Scientist: The target is a DUF5678 domain-containing protein from a Flavobacteriales bacterium, possibly just one domain of it: MEKDFEYYLKNKKELKQKFGGSFLIIQNQNILNSLPSFKEAVHYLSSKQGDFLIQEINEEVDSQTTVLSL

The starting binder is a nanobody: QVQLVETGGGLVQTGGSLRLSCKASGRTSDIFEMGWFRQAPGKERDFVAKILWNIGRATYADSVKGRFTISRDNASNMVYLLMNNLKPEDTAVYYCAAQNPGSLDSYSADDFSYWGQGTQVTVSS

Here is the predicted structure of the unmutated complex.
Amino acid sequence: MEKDFEYYLKNKKELKQKFGGSFLIIQNQNILNSLPSFKEAVHYLSSKQGDFLIQEINEEVDSQTTVLSL
Amino acid sequence: QVQLVETGGGLVQTGGSLRLSCKASGRTSDIFEMGWFRQAPGKERDFVAKILWNIGRATYADSVKGRFTISRDNASNMVYLLMNNLKPEDTAVYYCAAQNPGSLDSYSADDFSYWGQGTQVTVSS
Repeated sequence: MEKDFEYYLKNKKELKQKFGGSFLIIQNQNILNSLPSFKEAVHYLSSKQGDFLIQEINEEVDSQTTVLSL
Repeated sequence: QVQLVETGGGLVQTGGSLRLSCKASGRTSDIFEMGWFRQAPGKERDFVAKILWNIGRATYADSVKGRFTISRDNASNMVYLLMNNLKPEDTAVYYCAAQNPGSLDSYSADDFSYWGQGTQVTVSS
């Protein structure tokens, strides 16, 4: 989990450029998918198992970060 | 697991237009990105365009920017390539491709896991 947030921080500029305006799903320092809303991100994960980081990708400083354990 | 089928190729004169279609079927729930590559005789498959499946963000090769448009319809599992102002240099077999997650930048054919059979586009002078 902490490593996934560090992965996000390390790549933040590139991730904003590619995924800006979306919610990025990270697991084990890999991008699993991107979805246009938090609701859709949670729905995508409803069939998955494990721990996931859902990271809002925007240009604002107070982006949402969610850890979801399933 | 994912099957891709291209349609819409053909013969067209310089300056003409074609629309390619790609239908995805099978286990499509985890598709991350879809795209188009092309291969002229004796050459490698070259990147043409790609689109992030769920958010719709498109990326183009410089050689086709402004002439080609990629789009998708998630409800029908379709990806399209509208090709305008075609040139003889666009002559190639065009392949639809899809990848599951894992790579941050995927411009190489080696990064895509699923491929269609290809459709021939021929642009005559």

Where does it sit?

Colleague: Against a target surface that includes helical residues E14, L15, K18, F19 and Y44, strand residues S22 and I31 to L35, and loop residues G20, P36 and K48. Numbering runs sequentially along each chain, with no antibody scheme. All structures and binding outcomes here are computed, not measured.

Scientist: Each trial changes the binder, starting from the best design so far. What's I55V, in CDR2, likely to do to binding?

Colleague: Likely diminish it. I55 rests against the target's F19, S22, S34, L35 and P36. Valine is a carbon shorter and may fill that space less well, though the variant has no reliable placement to inspect.

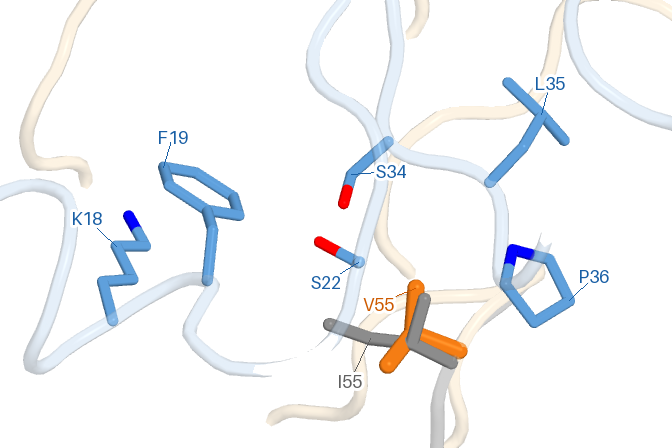
I55V near target F19, S22, S34, L35 and P36, with the old side chain gray, the new one orange and target residues blue. Throughout, dashed lines are the polar contacts of just the one model drawn; some don't hold up in repeat predictions, and the text doesn't count them.

Scientist: I need a binder at least as good as the best design so far. Does F32L, in CDR1, together with I55V clear that bar?

Colleague: It's predicted to roughly match it. Both smaller side chains lose the target's F19, but leucine keeps its I31 and N33, and valine keeps the rest of its patch. Binder R57 trades packing against target K18 for a hydrogen bond to the Q17 backbone. Why the pair fares better than I55V alone is unclear. Neither change is kept.

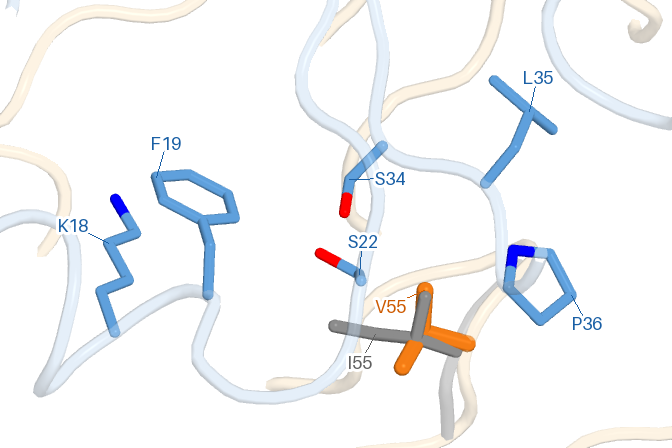
I55V near target F19, S22, S34, L35 and P36.

Scientist: Is D105N, in CDR3, expected to keep, gain or lose binding?

Colleague: Likely to keep it, so the starting design stays. D105 lies near the target's E14, another negative charge. Asparagine removes that repulsion but finds no lasting partner, and binder R57 stops packing against target K18. The effects may offset each other.

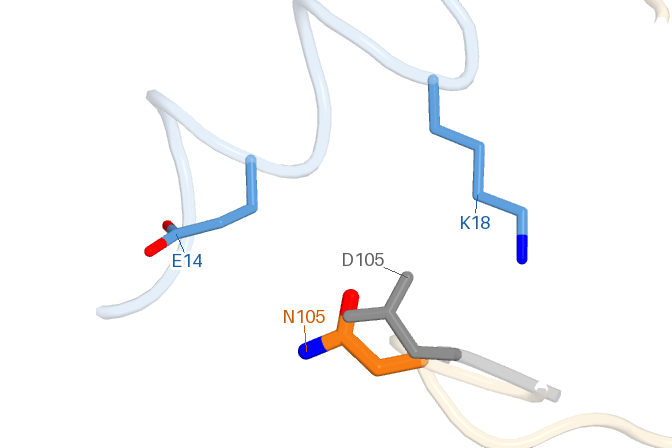
D105N near target E14 and K18.

Scientist: What would N54I with I55Y do in CDR2?

Colleague: Probably weaken binding in the prediction. N54 hydrogen-bonds to the target's N33 and touches L35. Isoleucine cannot make that bond, and tyrosine may crowd the neighboring patch. No dependable pose emerges, and the two effects can't be separated.

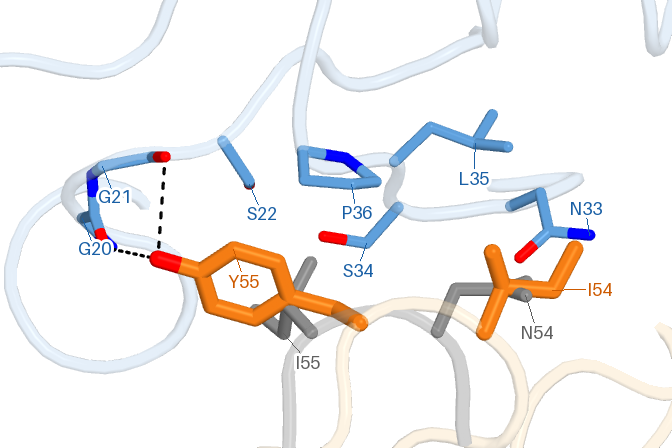
N54I and I55Y near target S22, N33, S34, L35 and P36.

Scientist: Does N54V alone at least match the best design so far?

Colleague: No, it's predicted to fall short, with its placement uncertain. Valine perhaps gives up the hydrogen bond to target N33 without reaching far enough to add useful packing.

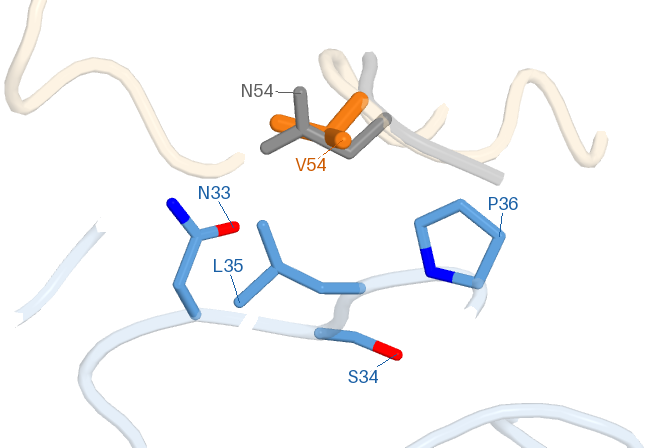
N54V near target N33, S34, L35 and P36.

Scientist: Should I expect I55S to keep, gain or lose binding?

Colleague: It's likely to lose binding. The modelled complex is unreliable, but a small polar serine would plausibly leave the target's nonpolar L35 and P36 poorly covered.

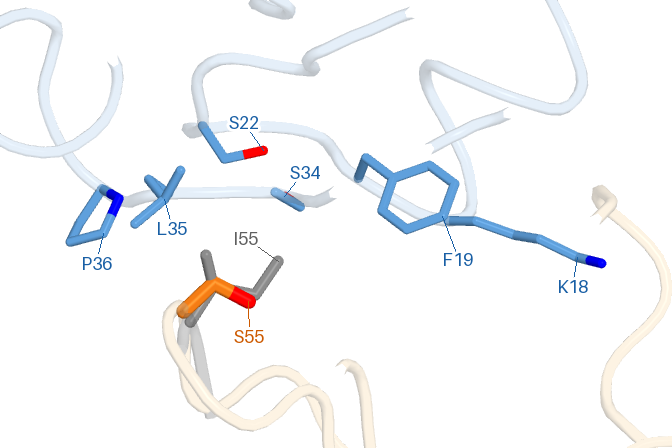
I55S near target F19, S22, S34, L35 and P36.

Scientist: What's the likely effect of N54W?

Colleague: Weaker predicted binding. Tryptophan offers plenty of surface, but its fused rings may fit badly where asparagine meets the target's N33 and L35. Without a trustworthy pose, that remains a guess.

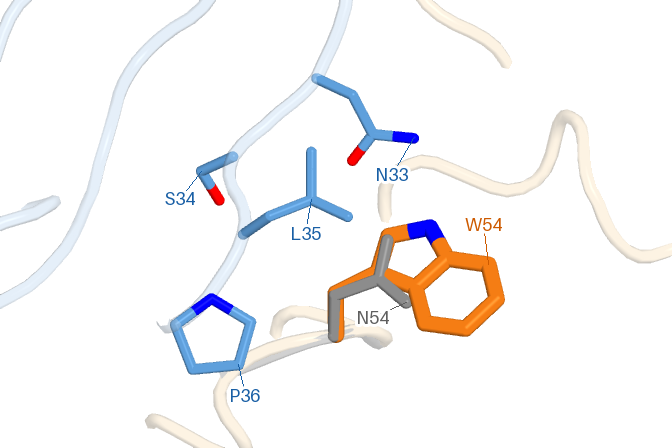
N54W laid onto the earlier design's pose, near target N33, S34, L35 and P36.

Scientist: Does I55F with R57L, both in CDR2, meet my bar?

Colleague: No, predicted binding falls, and the binder has no settled position. R57 hydrogen-bonds to the backbone of target K18 and G20, which a leucine side chain cannot do. Phenylalanine may also be too bulky at 55. Either change could be responsible.

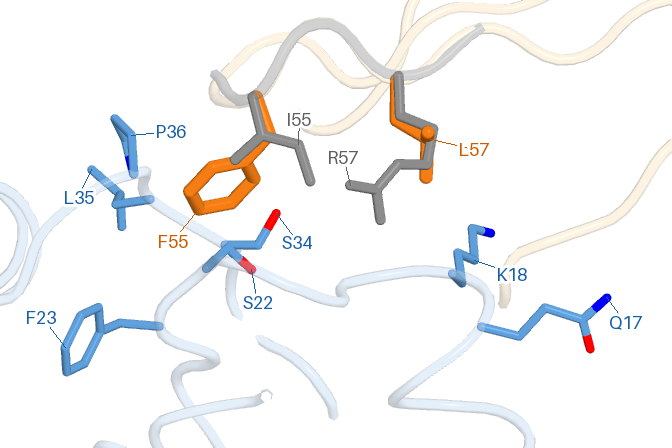
I55F and R57L laid onto the earlier design's pose, near target Q17, K18, S22, S34 and L35.

Scientist: Is D105L expected to keep, gain or lose binding?

Colleague: Likely to lose it, with no convincing pose. Like asparagine, leucine removes the charge near target E14, yet only asparagine is tolerated. That suggests a position beside the charged E14 and K18 prefers a polar side chain.

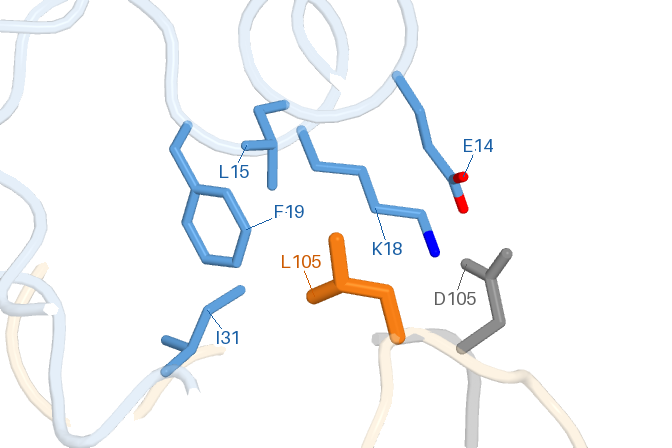
D105L near target E14, L15, K18, F19 and I31.

Scientist: What are F32S and I55V likely to do together?

Colleague: Diminish predicted binding and leave the placement in doubt. Serine has little to replace the ring lying against the target's F19, I31 and N33. Since leucine is tolerated alongside the same valine, position 32 seems to need some nonpolar bulk.

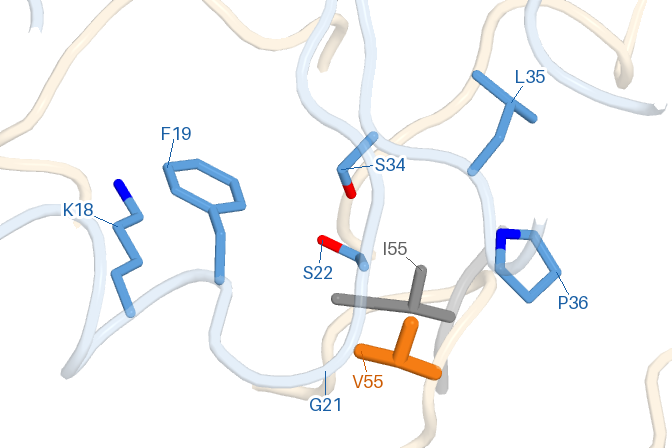
I55V near target F19, S22, S34, L35 and P36.

Scientist: Is E33Q, in CDR1, at least as good as the best design so far?

Colleague: It's predicted to be about equal, and isn't adopted. The binder's E33 only grazes target K18, so neutralizing it probably costs little here. Glutamine makes no lasting contact, while binder L52 loses its packing against K18 and binder P101 loses the target's L32.

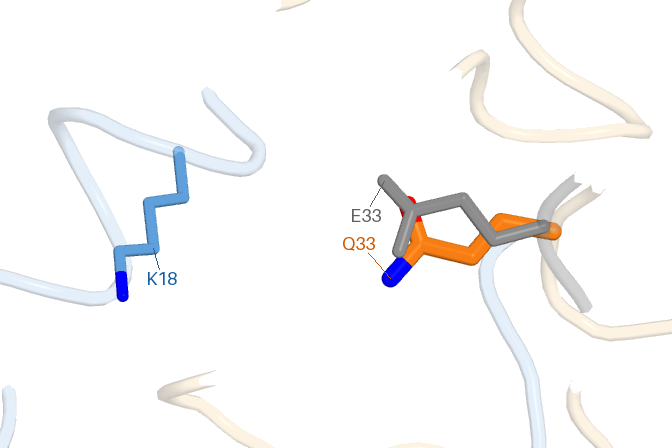
E33Q near target K18.

Scientist: With S29Y in CDR1 and L104I in CDR3, is binding kept, gained or lost?

Colleague: Likely gained, and this becomes the best design so far. S29 hardly reaches the target's Y44, whereas tyrosine lies against it and hydrogen-bonds to the backbone of H43 and Y44. At 104, isoleucine keeps target E14, L15 and a backbone hydrogen bond to K18, exchanging target I31 for N11.

Elsewhere, binder D105 is no longer close to E14, and binder I55 and R57 lose their packing against F19 and K18, respectively. The tyrosine is an appealing explanation, but neither change is tried alone.

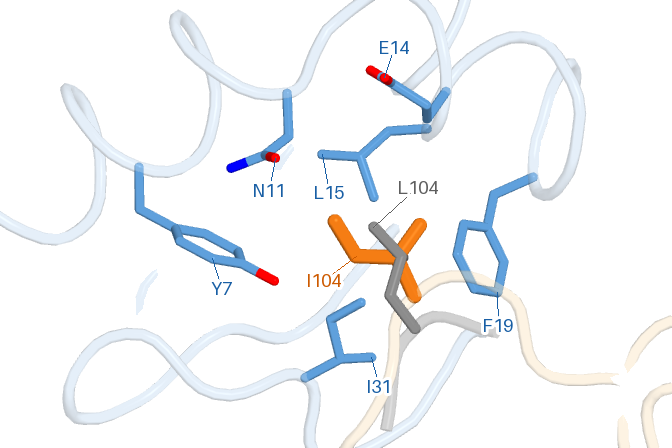
L104I near target N11, E14, L15, F19 and I31.

Scientist: On that design, what's L52F in CDR2 likely to do?

Colleague: Likely diminish binding. L52 nestles against the target's K18 and F19. A wider, rigid ring may not fit there, although the predicted arrangement is too uncertain to show a clash.

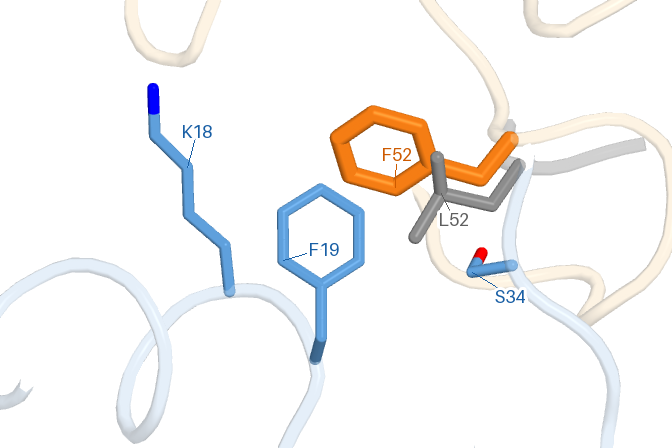
L52F near target K18, F19 and S34.

Scientist: Does the binder's I31L, in CDR1, clear the bar?

Colleague: Yes, it's predicted to surpass the best design so far and is carried forward. Both residues hydrogen-bond to target N33 through their backbone, so the contacts don't explain the gain. Moving the side-chain branch might suit the loop's shape.

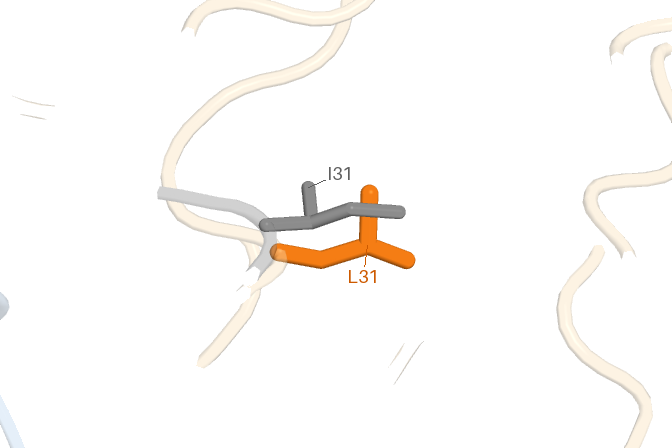
The binder's I31L, with no target residue close enough to be drawn.

Scientist: In this new background, does I55V keep, gain or lose binding?

Colleague: It's expected to lose a great deal. Isoleucine here contacts the target's S22 and S34. Valine keeps those and adds L35, while binder L52 loses its packing against target K18. That hardly accounts for so large a drop, but valine on its own fares worse in both backgrounds.

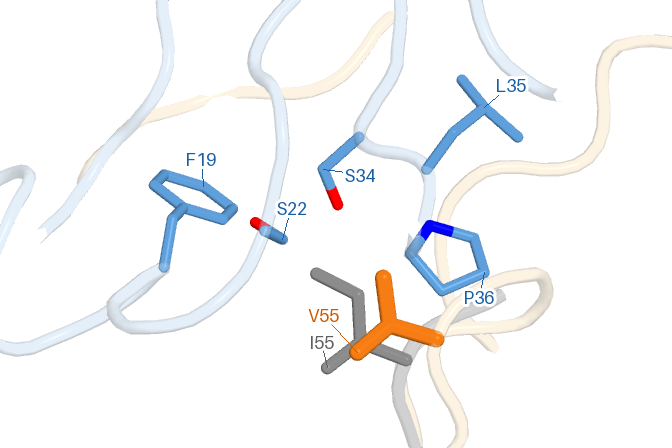
I55V near target F19, S22, S34, L35 and P36.

Scientist: What's N54Y likely to do?

Colleague: Likely enhance binding, making it the best design so far. Tyrosine gives up the hydrogen bond to target N33 but lies against N33 and L35 and reaches Y44. Binder D30 loses its own hydrogen bond to Y44.

So the asparagine's bond is dispensable when, it seems, enough packing replaces it. Valine may be too short and tryptophan the wrong shape, though both are tried before the changes at 29, 31 and 104, which could also matter.

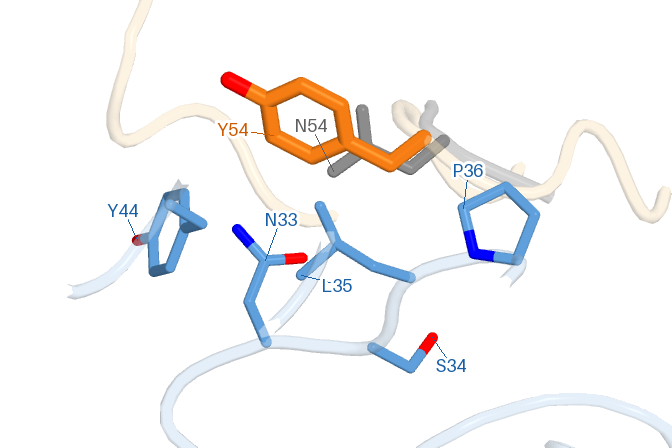
N54Y near target N33, S34, L35, P36 and Y44.

Scientist: Does F32L now hold up against the best design so far?

Colleague: No, it's predicted to fall far short. The binder shifts, and position 32 leaves the target's F19, I31 and N33 for F38. Binder Y54 also loses target Y44. The phenylalanine appears to anchor this arrangement, so leucine's earlier tolerance alongside I55V doesn't transfer.

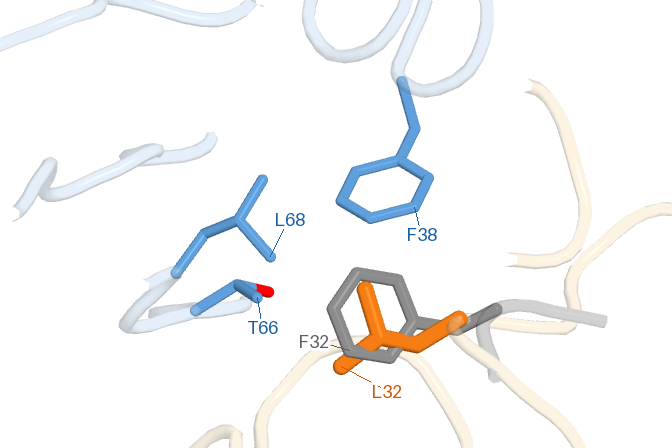
F32L near target F38, T66 and L68, with the old binder laid onto the new pose.

Scientist: Is D105Y expected to keep, gain or lose binding?

Colleague: Likely to lose it heavily, with no credible pose. In the best design so far, D105 forms a salt bridge with the target's K18. Tyrosine removes the charge and adds bulk, and either could hurt. The neutral result for asparagine comes from the starting design, which lacks that bridge.

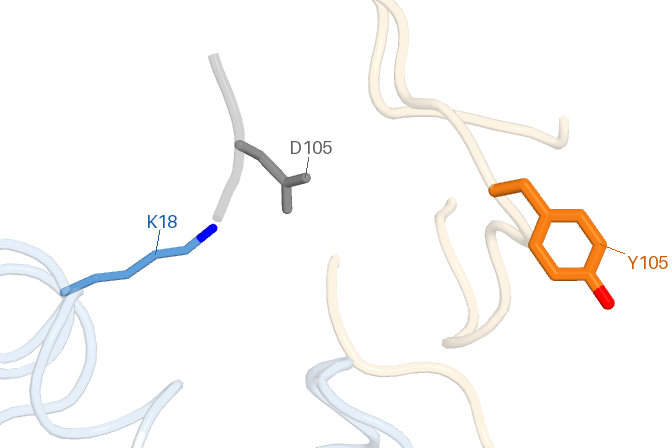
D105Y laid onto the earlier design's pose, near target K18.

Scientist: Which design is best overall?

Colleague: The one carrying S29Y, I31L, N54Y and L104I. It's predicted to bind far better than the start, with a confidently modelled interface. Its sequence is: QVQLVETGGGLVQTGGSLRLSCKASGRTYDLFEMGWFRQAPGKERDFVAKILWYIGRATYADSVKGRFTISRDNASNMVYLLMNNLKPEDTAVYYCAAQNPGSIDSYSADDFSYWGQGTQVTVSS

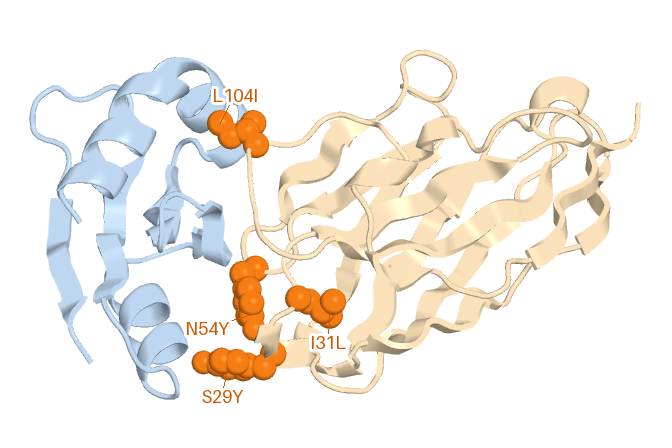
The whole final complex, with the target pale blue, the binder pale orange and side chains that differ from the start as orange spheres.

Scientist: What does this target want from a binder?

Colleague: The predictions favor closely fitted nonpolar side chains: binder F32 against target F19, I31 and N33, L52 against K18 and F19, and I55 against S22, S34 and L35. They favor tyrosine at binder 54, reaching target Y44, and leucine at binder 31 for reasons that remain unclear. Binder Y29, also against Y44, and I104, against N11, E14 and L15, are supported as a pair.

Polar contacts complete the modelled interface. Binder E33 and D105 form salt bridges with target K18, D30 pairs with target K48, and R57 hydrogen-bonds to the K18 and G20 backbone, though not all of these are tested individually.

The predictions argue against shrinking binder 32 or 55 in this design, putting phenylalanine at 52, using valine or tryptophan at 54, or placing leucine or tyrosine at 105. They also suggest rechecking a tolerated change whenever the rest of the binder changes.